Edits to a nanobody designed against ADP-ribosylglycohydrolase

Target, ADP-ribosylglycohydrolase: MLGAVFGDIVGSAYEWNNVKRKNFPLHRSSTRYTDDSVMTLAVAKWLMEDLEHSEQGLINAMQQLGHAHPRAGYGGRFRKWLASNNPQPYNSWGNGSAMRVSPVALYATSLEESLELAKKSAIVTHNHPEGIKGALAVAECVFICKDADHLESAKEIIRSKIPQKYDYNLNRTLDEIRPNYSFDVSCQGSVPEAIIAFLESTSLEECVRNAISIGGDSDTIAAIACSIFAANKEWREEQLMSQFTKYLPDDLIRIMDKFEKLVYHNNPT

Starting nanobody binder, numbered sequentially along the chain: QVQLVESGGGLVQAGGSLRLSCAASGFTVSDANMAWYRQAPGKEREWVAAIYPLGDSIKYADSVKGRFTISRDNAKNTVYLQMNSLKPEDTAVYYCYVRYGKKYWGQGTQVTVSA

Predicted starting complex, target first:
Amino acid sequence: MLGAVFGDIVGSAYEWNNVKRKNFPLHRSSTRYTDDSVMTLAVAKWLMEDLEHSEQGLINAMQQLGHAHPRAGYGGRFRKWLASNNPQPYNSWGNGSAMRVSPVALYATSLEESLELAKKSAIVTHNHPEGIKGALAVAECVFICKDADHLESAKEIIRSKIPQKYDYNLNRTLDEIRPNYSFDVSCQGSVPEAIIAFLESTSLEECVRNAISIGGDSDTIAAIACSIFAANKEWREEQLMSQFTKYLPDDLIRIMDKFEKLVYHNNPT
Amino acid sequence: QVQLVESGGGLVQAGGSLRLSCAASGFTVSDANMAWYRQAPGKEREWVAAIYPLGDSIKYADSVKGRFTISRDNAKNTVYLQMNSLKPEDTAVYYCYVRYGKKYWGQGTQVTVSA
């Protein structure tokens, strides 16, 4: 399972019923997949259908899966984009670009390719500078974690590079953020917090709990944080994530399984 | 290790046909983005055809549509390029390519089309 999909499913039950604590059930009666999972898997589908990585190929993949999953919980402007015969970017700064970006970083063979594909994945809808920057920051974090032998080495690189490059304040703790943090769907108001949740985590379960524990846009913060954490090959907690496949329909499982084989193979001999 | 071995190249007259084979090892061909590329003398390597893992999606370069067919045989773990109605401008070294975590190239097979 992809970390973004795992984080979305766990966080879905807490999006509209925020918690300000880490002790909560991972499974609830309201637990489901959302638009975060559908659009993450649309990006994965695109990468498995288009070696040229065309913008139109991405638009087609996003509209096909969006139409197949009409009740996933799309934002108002994105819903109009999905319905359009000639969809155009709408200058969004929302975290929808950052929430779906992780497949490009898992797929990329260099940081330069990761950032190029991350920009392409954002600009079909989220062509506002903050929307692009949020996608680039997450894609860079995912790539750093994927490329690193050890999770703690990845964290050191992220702490040193990301704040200056993207103008994000990562010098806060979750304990400092939690009391006053509320709903914020902007990249600049959620991506830094998701990165901090990752940085304070030593397991994938702790990562999803840390991300949800601050409240706000819980499924997206968890999707971003877990997409970064699960990119490191030292630890992905596959047994934990496998408990959540029951929340996905078969078409999304097929896309995810094919994409995992493409990007997560460990010496395919 | 991932390996790609091309075969089936050769000399053929214009209007003729060849079938290229790419025998793959170290991965399953149905799990990967696979393609044929070609490089003519003095030119850059160009994409020819691709076959994808999801939905058996297939794409062709405009210059070969209707003449070339890409396919795969999962039992033999092999990808094919059937080349019909060959032209002198199809003369090139043909490379099998896979994107499967990393990018891998075969060593190539020469196709020469005489007028």

All structures and binding effects described here are computed predictions, not experimental measurements.

(1) The binder edits A32P, N33R and K102T together rank far lower than the starting design, which remains the template. In CDR1, N33 hydrogen-bonds to the backbone of target L47 and rests against target L51, whereas binder A32 and K102 only graze the surface. The candidate has no reliable bound model. Arginine may crowd the site or proline may distort the loop, but their effects cannot be separated.

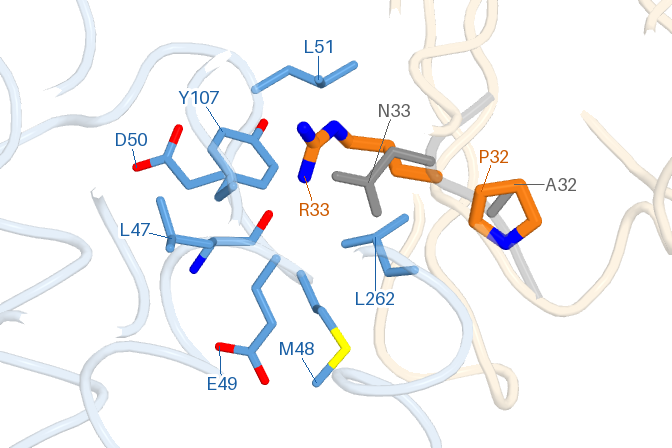
N33R and A32P overlaid on the template pose near target L47, L51 and L262, with old side chains gray, new ones orange and target residues blue. Each close-up shows one of several predicted models, with close polar atoms joined by dashes; only those that persist from model to model count as bonds in the text.

(2) Combining R99H, Y100E and K102N in CDR3 is predicted to be very harmful. The template's R99 lies against target L51 and Y107, hydrogen-bonds to the backbone and side chain of that tyrosine, and forms a salt bridge with target E113. Binder Y100 covers target L262 and H265. The edits remove two positive charges and exchange a ring for an acid, and no dependable pose shows which matters most.

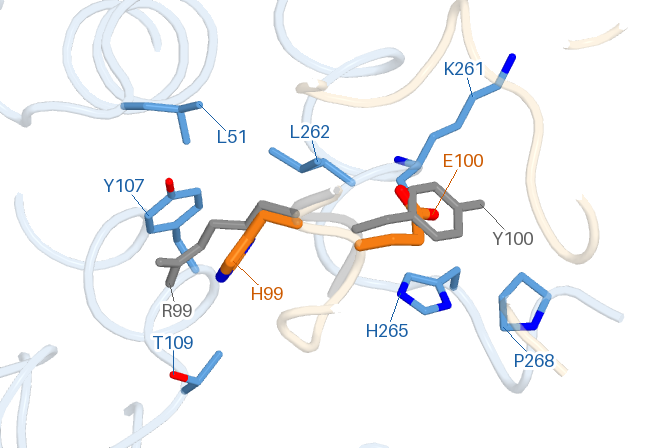
R99H and Y100E overlaid on the template pose, with target Y107, L262 and H265.

(3) With N33S, P53M and K59R, the candidate underperforms the template in silico. Binder S33 bonds to the backbone of target M48 instead of L47, M53 reaches target K258 as well as M48, and R59 stays peripheral. New polar contacts appear elsewhere, but binder Y52 loses its packing against target M48 and moves its hydrogen bond from the L51 backbone to that of E49. Binder R99 also leaves target L51. The lost hydrophobic contact may outweigh the gains.

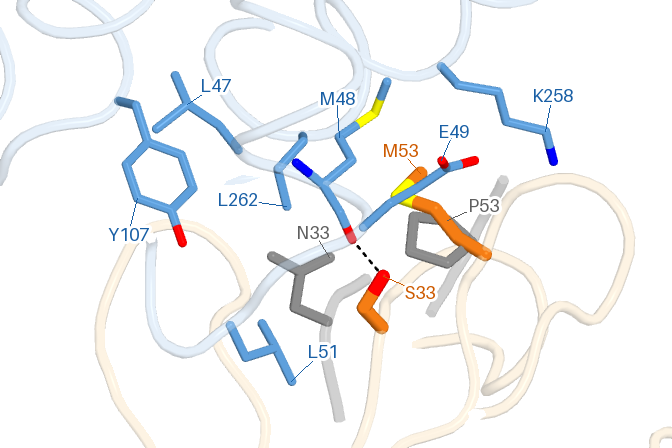
N33S and P53M beside target L47, M48, L51 and K258.

(4) N33D, Y52F and S57R rank far lower as a set. In CDR2 of the template, Y52 lies along target M48 to L51 and hydrogen-bonds to the L51 backbone, while S57 has no lasting contact. Phenylalanine lacks the hydroxyl, and aspartate at binder position 33 cannot donate to a backbone carbonyl as asparagine can. Either loss could contribute, although the candidate cannot be placed with confidence.

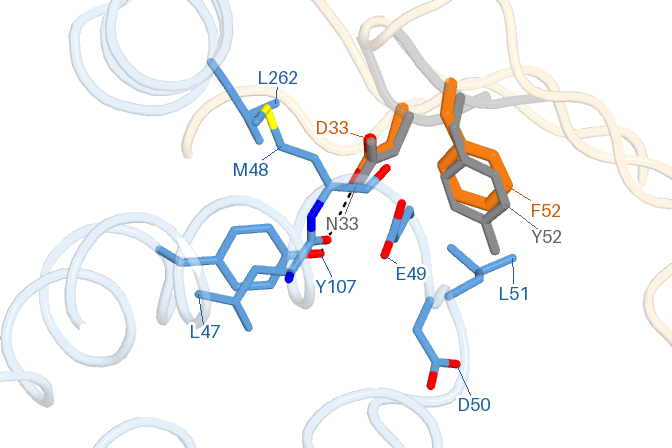
Y52F and N33D beside the target segment from L47 to L51.

(5) The single edit G26Q is predicted to be harmless, ranking about level with the template. Neither glycine nor glutamine at this CDR1 position keeps contact with the target, which probably explains the indifference. The edit is not carried forward.

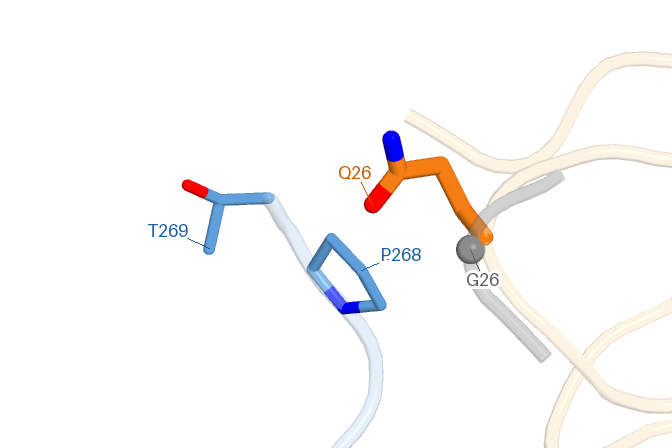
G26Q shown with target P268 and T269.

(6) R99I alone underperforms severely in silico. Isoleucine is hydrophobic, but its short, branched side chain can supply neither the hydrogen bonds to target Y107 nor the salt bridge to target E113. No convincing pose emerges, suggesting that binder position 99 needs reach, polar groups or both.

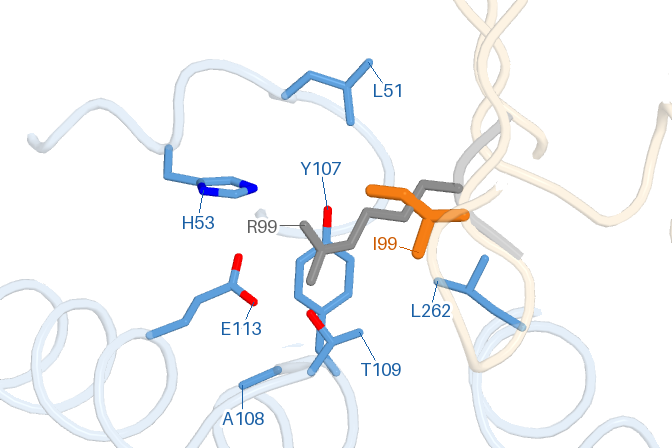
R99I among target L51, Y107, E113 and L262.

(7) The candidate carrying S30L ranks far lower than the template. Binder S30 hydrogen-bonds through its backbone to target K258, whereas L30 only brushes that lysine. Leucine has the same backbone groups, so its bulk may shift CDR1, but this small contact change does not fully explain so large a drop.

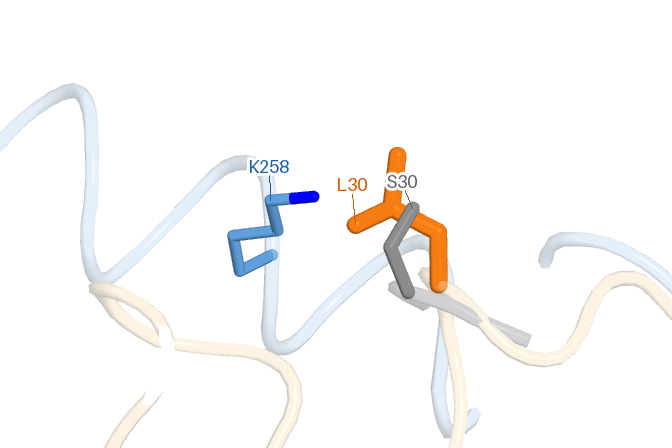
S30L next to target K258.

(8) Together, Y97F, R99K and Y100P are predicted to be strongly harmful. In the template, Y97 and R99 both lean on target L51, and the Y100 backbone hydrogen-bonds to target H265. Lysine keeps the charge of arginine without its branched array of donors, while proline removes a ring capable of stacking and constrains the backbone. With no trustworthy pose, these remain possible causes only.

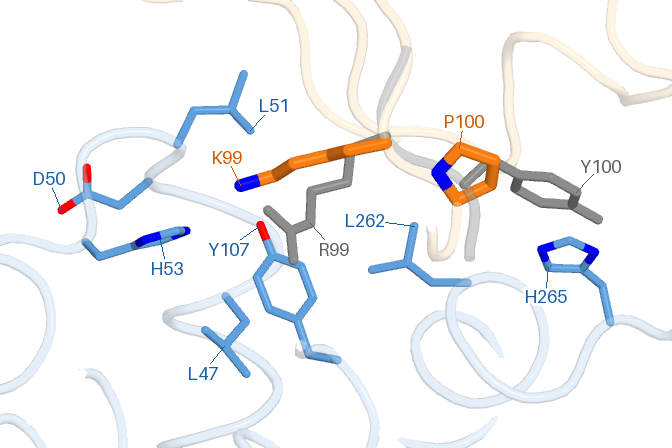
R99K and Y100P overlaid on the template pose near target L51, Y107, L262 and H265.

(9) R99Y alone outperforms the template in silico. Binder Y99 keeps the packing against target Y107 and the hydrogen bond to its backbone, and gains contact with target L262. It gives up target L51, the bond to the Y107 side chain and the E113 salt bridge. In the binder framework, W47 now meets target E52. Positive charge at position 99 thus appears dispensable, and the contrast with isoleucine suggests that packing works best alongside a well-placed donor. This candidate becomes the template.

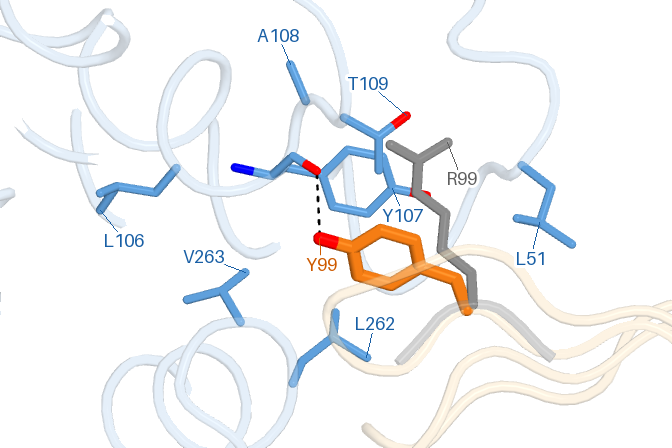
R99Y among target L51, Y107 and L262.

(10) Adding S30V, K59H and Y99F gives a candidate that ranks far lower. In the current template, S30 scarcely meets target K258, but K59 hydrogen-bonds to the backbone of target E49 and Y99 to that of target Y107. Histidine may be too short for the former bond, and phenylalanine has no hydroxyl for the latter. The bound arrangement is uncertain, and no edit can be singled out.

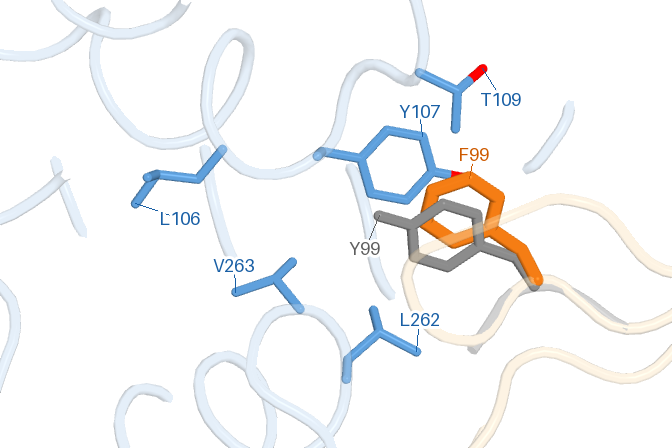
Y99F overlaid on the template pose, with target Y107, T109 and L262.

(11) N33V, Y99F and Y100E underperform by a wide margin in silico. They remove the side-chain donors that the template directs at the backbones of target L47 and Y107, and replace the ring lying against target H265 with a carboxylate. Y99F and Y100E have each appeared in a low-ranking candidate already, but never alone, and this complex is too uncertain to distinguish their effects.

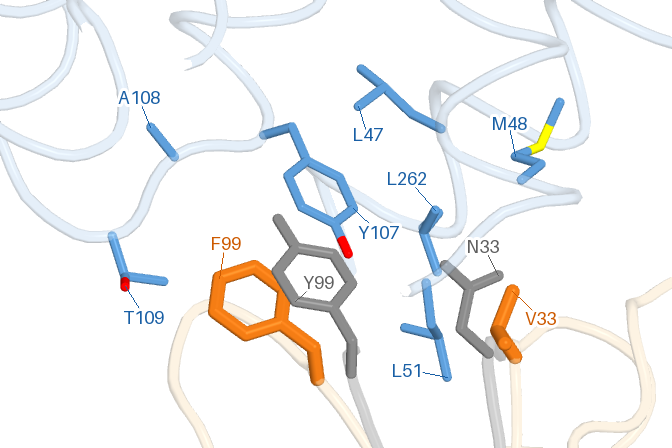
Y99F and N33V overlaid on the template pose near target L47, Y107 and L262.

(12) The combination Y99H, Y100F and K102N is predicted to be helpful. Binder H99 loses target L262 but rests on target Y107 and hydrogen-bonds to both its backbone and its side chain. Binder N33 also gains a bond to that tyrosine. Binder F100 lies against target L262 and H265, without the earlier backbone bond to H265, and N102 remains marginal. This candidate differs from candidate 2 only in having F100 instead of E100, so phenylalanine is much preferred in this setting, plausibly because a charge fits poorly beside target L262. All three edits enter the template.

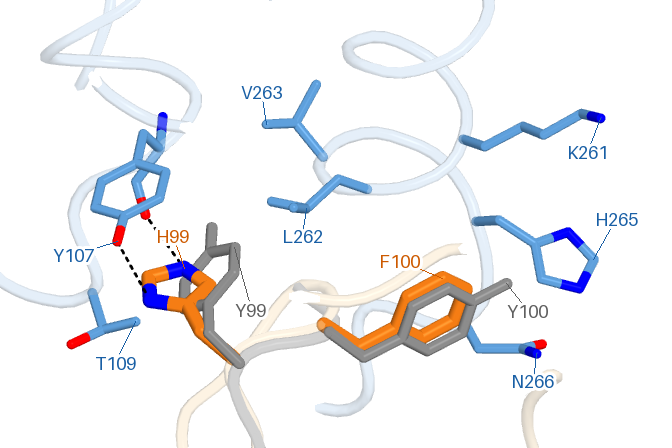
Y99H and Y100F beside target Y107, L262 and H265.

(13) D31Y, L54D and K59R are jointly predicted to be very harmful. The template's D31 forms a salt bridge with target K258, and its L54 nestles among target K45, M48, I255 and K258, all on helices. The edits remove that charge pair and put an acid where leucine meets methionine and isoleucine. Both changes look costly, though there is no reliable pose to confirm either.

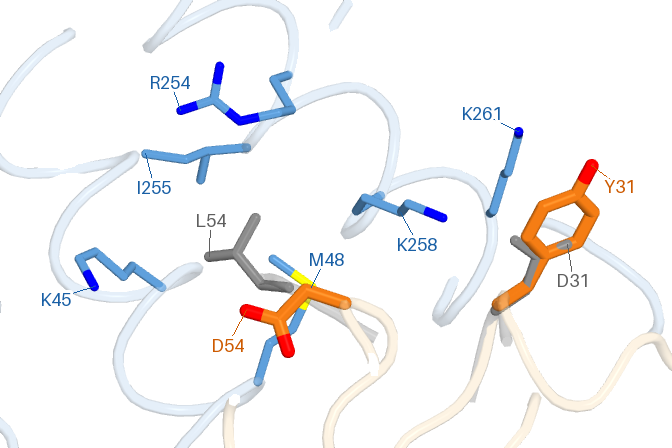
L54D and D31Y overlaid on the template pose, with target M48, I255, K258 and K261.

(14) With N33I, H99Y and G101R, the candidate ranks higher than the template. Binder R101 keeps the backbone-to-backbone hydrogen bond that glycine makes with target L262, adds bonds to the backbones of target K261 and Y264, and stretches along target V263 to N266. Binder I33 trades the hydrogen bonds of asparagine for purely hydrophobic contact with target L51 and L262. Binder Y99 regains target L262 and keeps the bond to the Y107 backbone, though not to its side chain. Elsewhere in the binder, D31 adds a salt bridge to target K261, while P53 and F100 lose their packing. The arginine's broad contact is a plausible contributor, but no candidate isolates it. All three edits are carried forward.

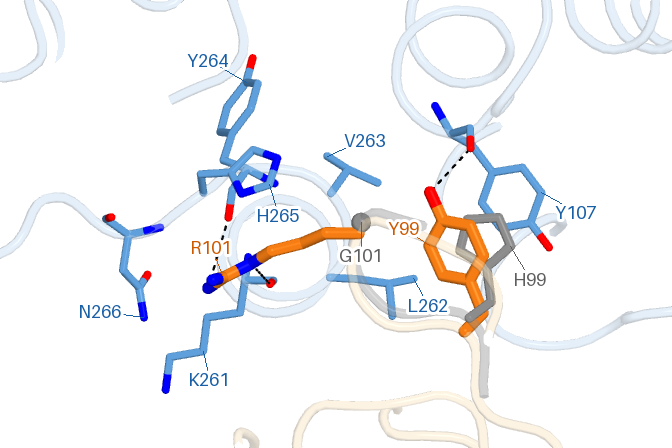
G101R and H99Y with target Y107 and the segment from K261 to N266.

(15) Y52L, Y97I and N102L greatly underperform the new template in silico. Binder Y52 spans target M48 to L51 and now bonds to the backbones of both E49 and L51. Binder Y97 also presses on target L51, whereas N102 hardly reaches the target. Smaller aliphatic side chains probably cannot hold this loop as the tyrosines do, although the candidate's placement is unresolved.

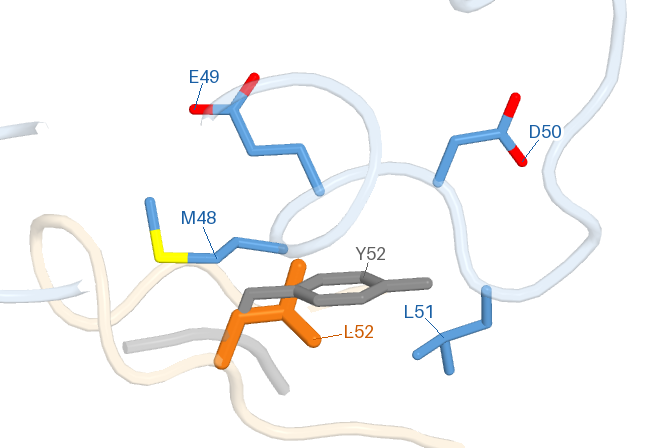
Y52L beside target M48, E49, D50 and L51.

(16) The candidate with D31G, Y52S and F100N ranks far lower. Binder G31 forfeits the salt bridges to target K258 and K261, and S52 replaces the tyrosine's broad contact with a hydrogen bond to the backbone of target M48. Binder position 100 stays marginal, but R101 loses its bonds to target K261 and Y264. New packing by binder I33, A50 and L54 around target M48 to L51 apparently does not compensate.

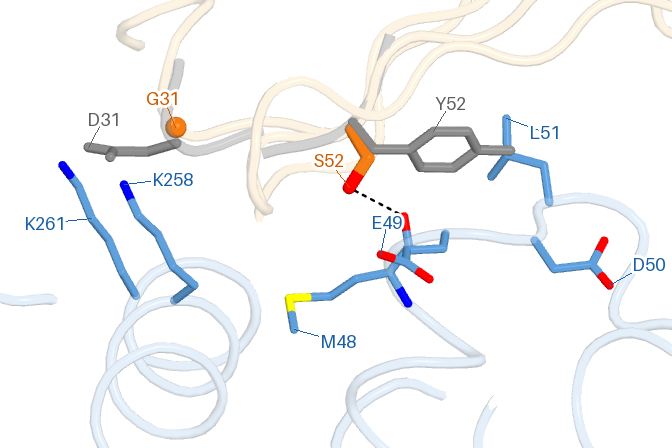
Y52S and D31G with target M48 to L51, K258 and K261.

(17) P53Y, G55N and Y99D are predicted to be highly harmful in combination. Binder P53 and G55 only skim the target, but proline and glycine may shape the CDR2 turn. Aspartate at binder position 99 offers neither the ring that meets target Y107 and L262 nor a side-chain donor for the Y107 backbone. Without a credible pose, the cause could lie in either loop. The template is unchanged.

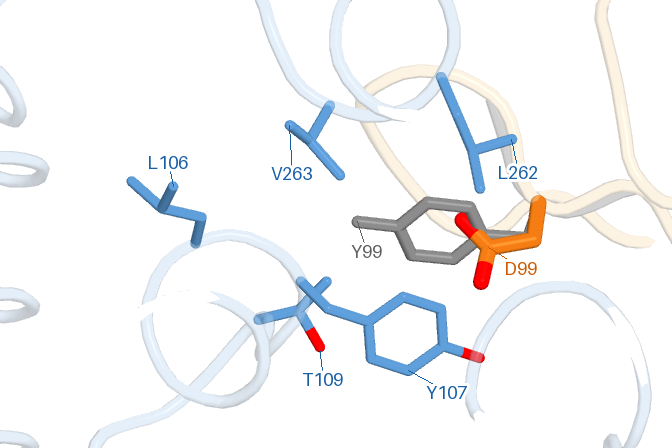
Y99D overlaid on the template pose near target Y107, T109 and L262.

The best design is candidate 14, which carries N33I, R99Y, Y100F, G101R and K102N relative to the starting nanobody. It ranks far higher than the start, and its interface is predicted with confidence.

Final sequence: QVQLVESGGGLVQAGGSLRLSCAASGFTVSDAIMAWYRQAPGKEREWVAAIYPLGDSIKYADSVKGRFTISRDNAKNTVYLQMNSLKPEDTAVYYCYVYFRNKYWGQGTQVTVSA

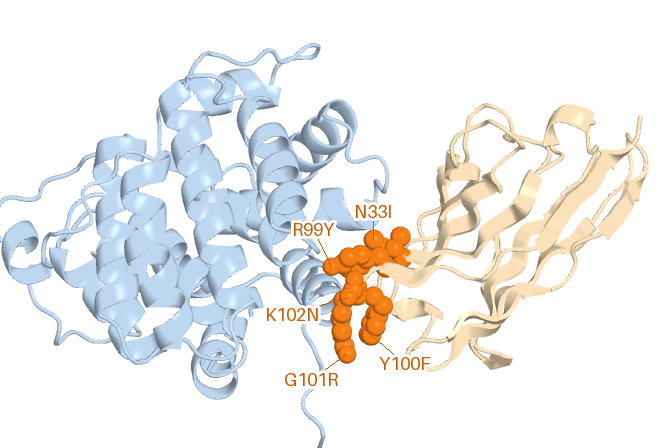
The whole final complex, with the target pale blue, the binder pale orange and side chains that differ from the start as orange spheres.

The predictions favor a binder that covers target M48, L51, Y107 and L262 while hydrogen-bonding to the exposed backbone nearby. Binder position 99 does best with a ring that can also donate to target Y107, either tyrosine or histidine. Binder Y52 offers similar chemistry along target M48 to L51, supported by Y97, K59 and W47, with hydrophobic I33 and L54 against neighboring nonpolar side chains. The top-ranked design also lays R101 along target K261 to N266, pairs acidic D31 with target K258 and K261, and pairs basic K103 with target E113.

The predictions most directly disfavor isoleucine at binder position 99, leucine at 30 and glutamate in place of phenylalanine at 100. With less certainty, because the edits occur in groups, they also argue against removing the ring or hydroxyl of binder Y52, neutralizing D31, or placing an acid at position 54 or 99.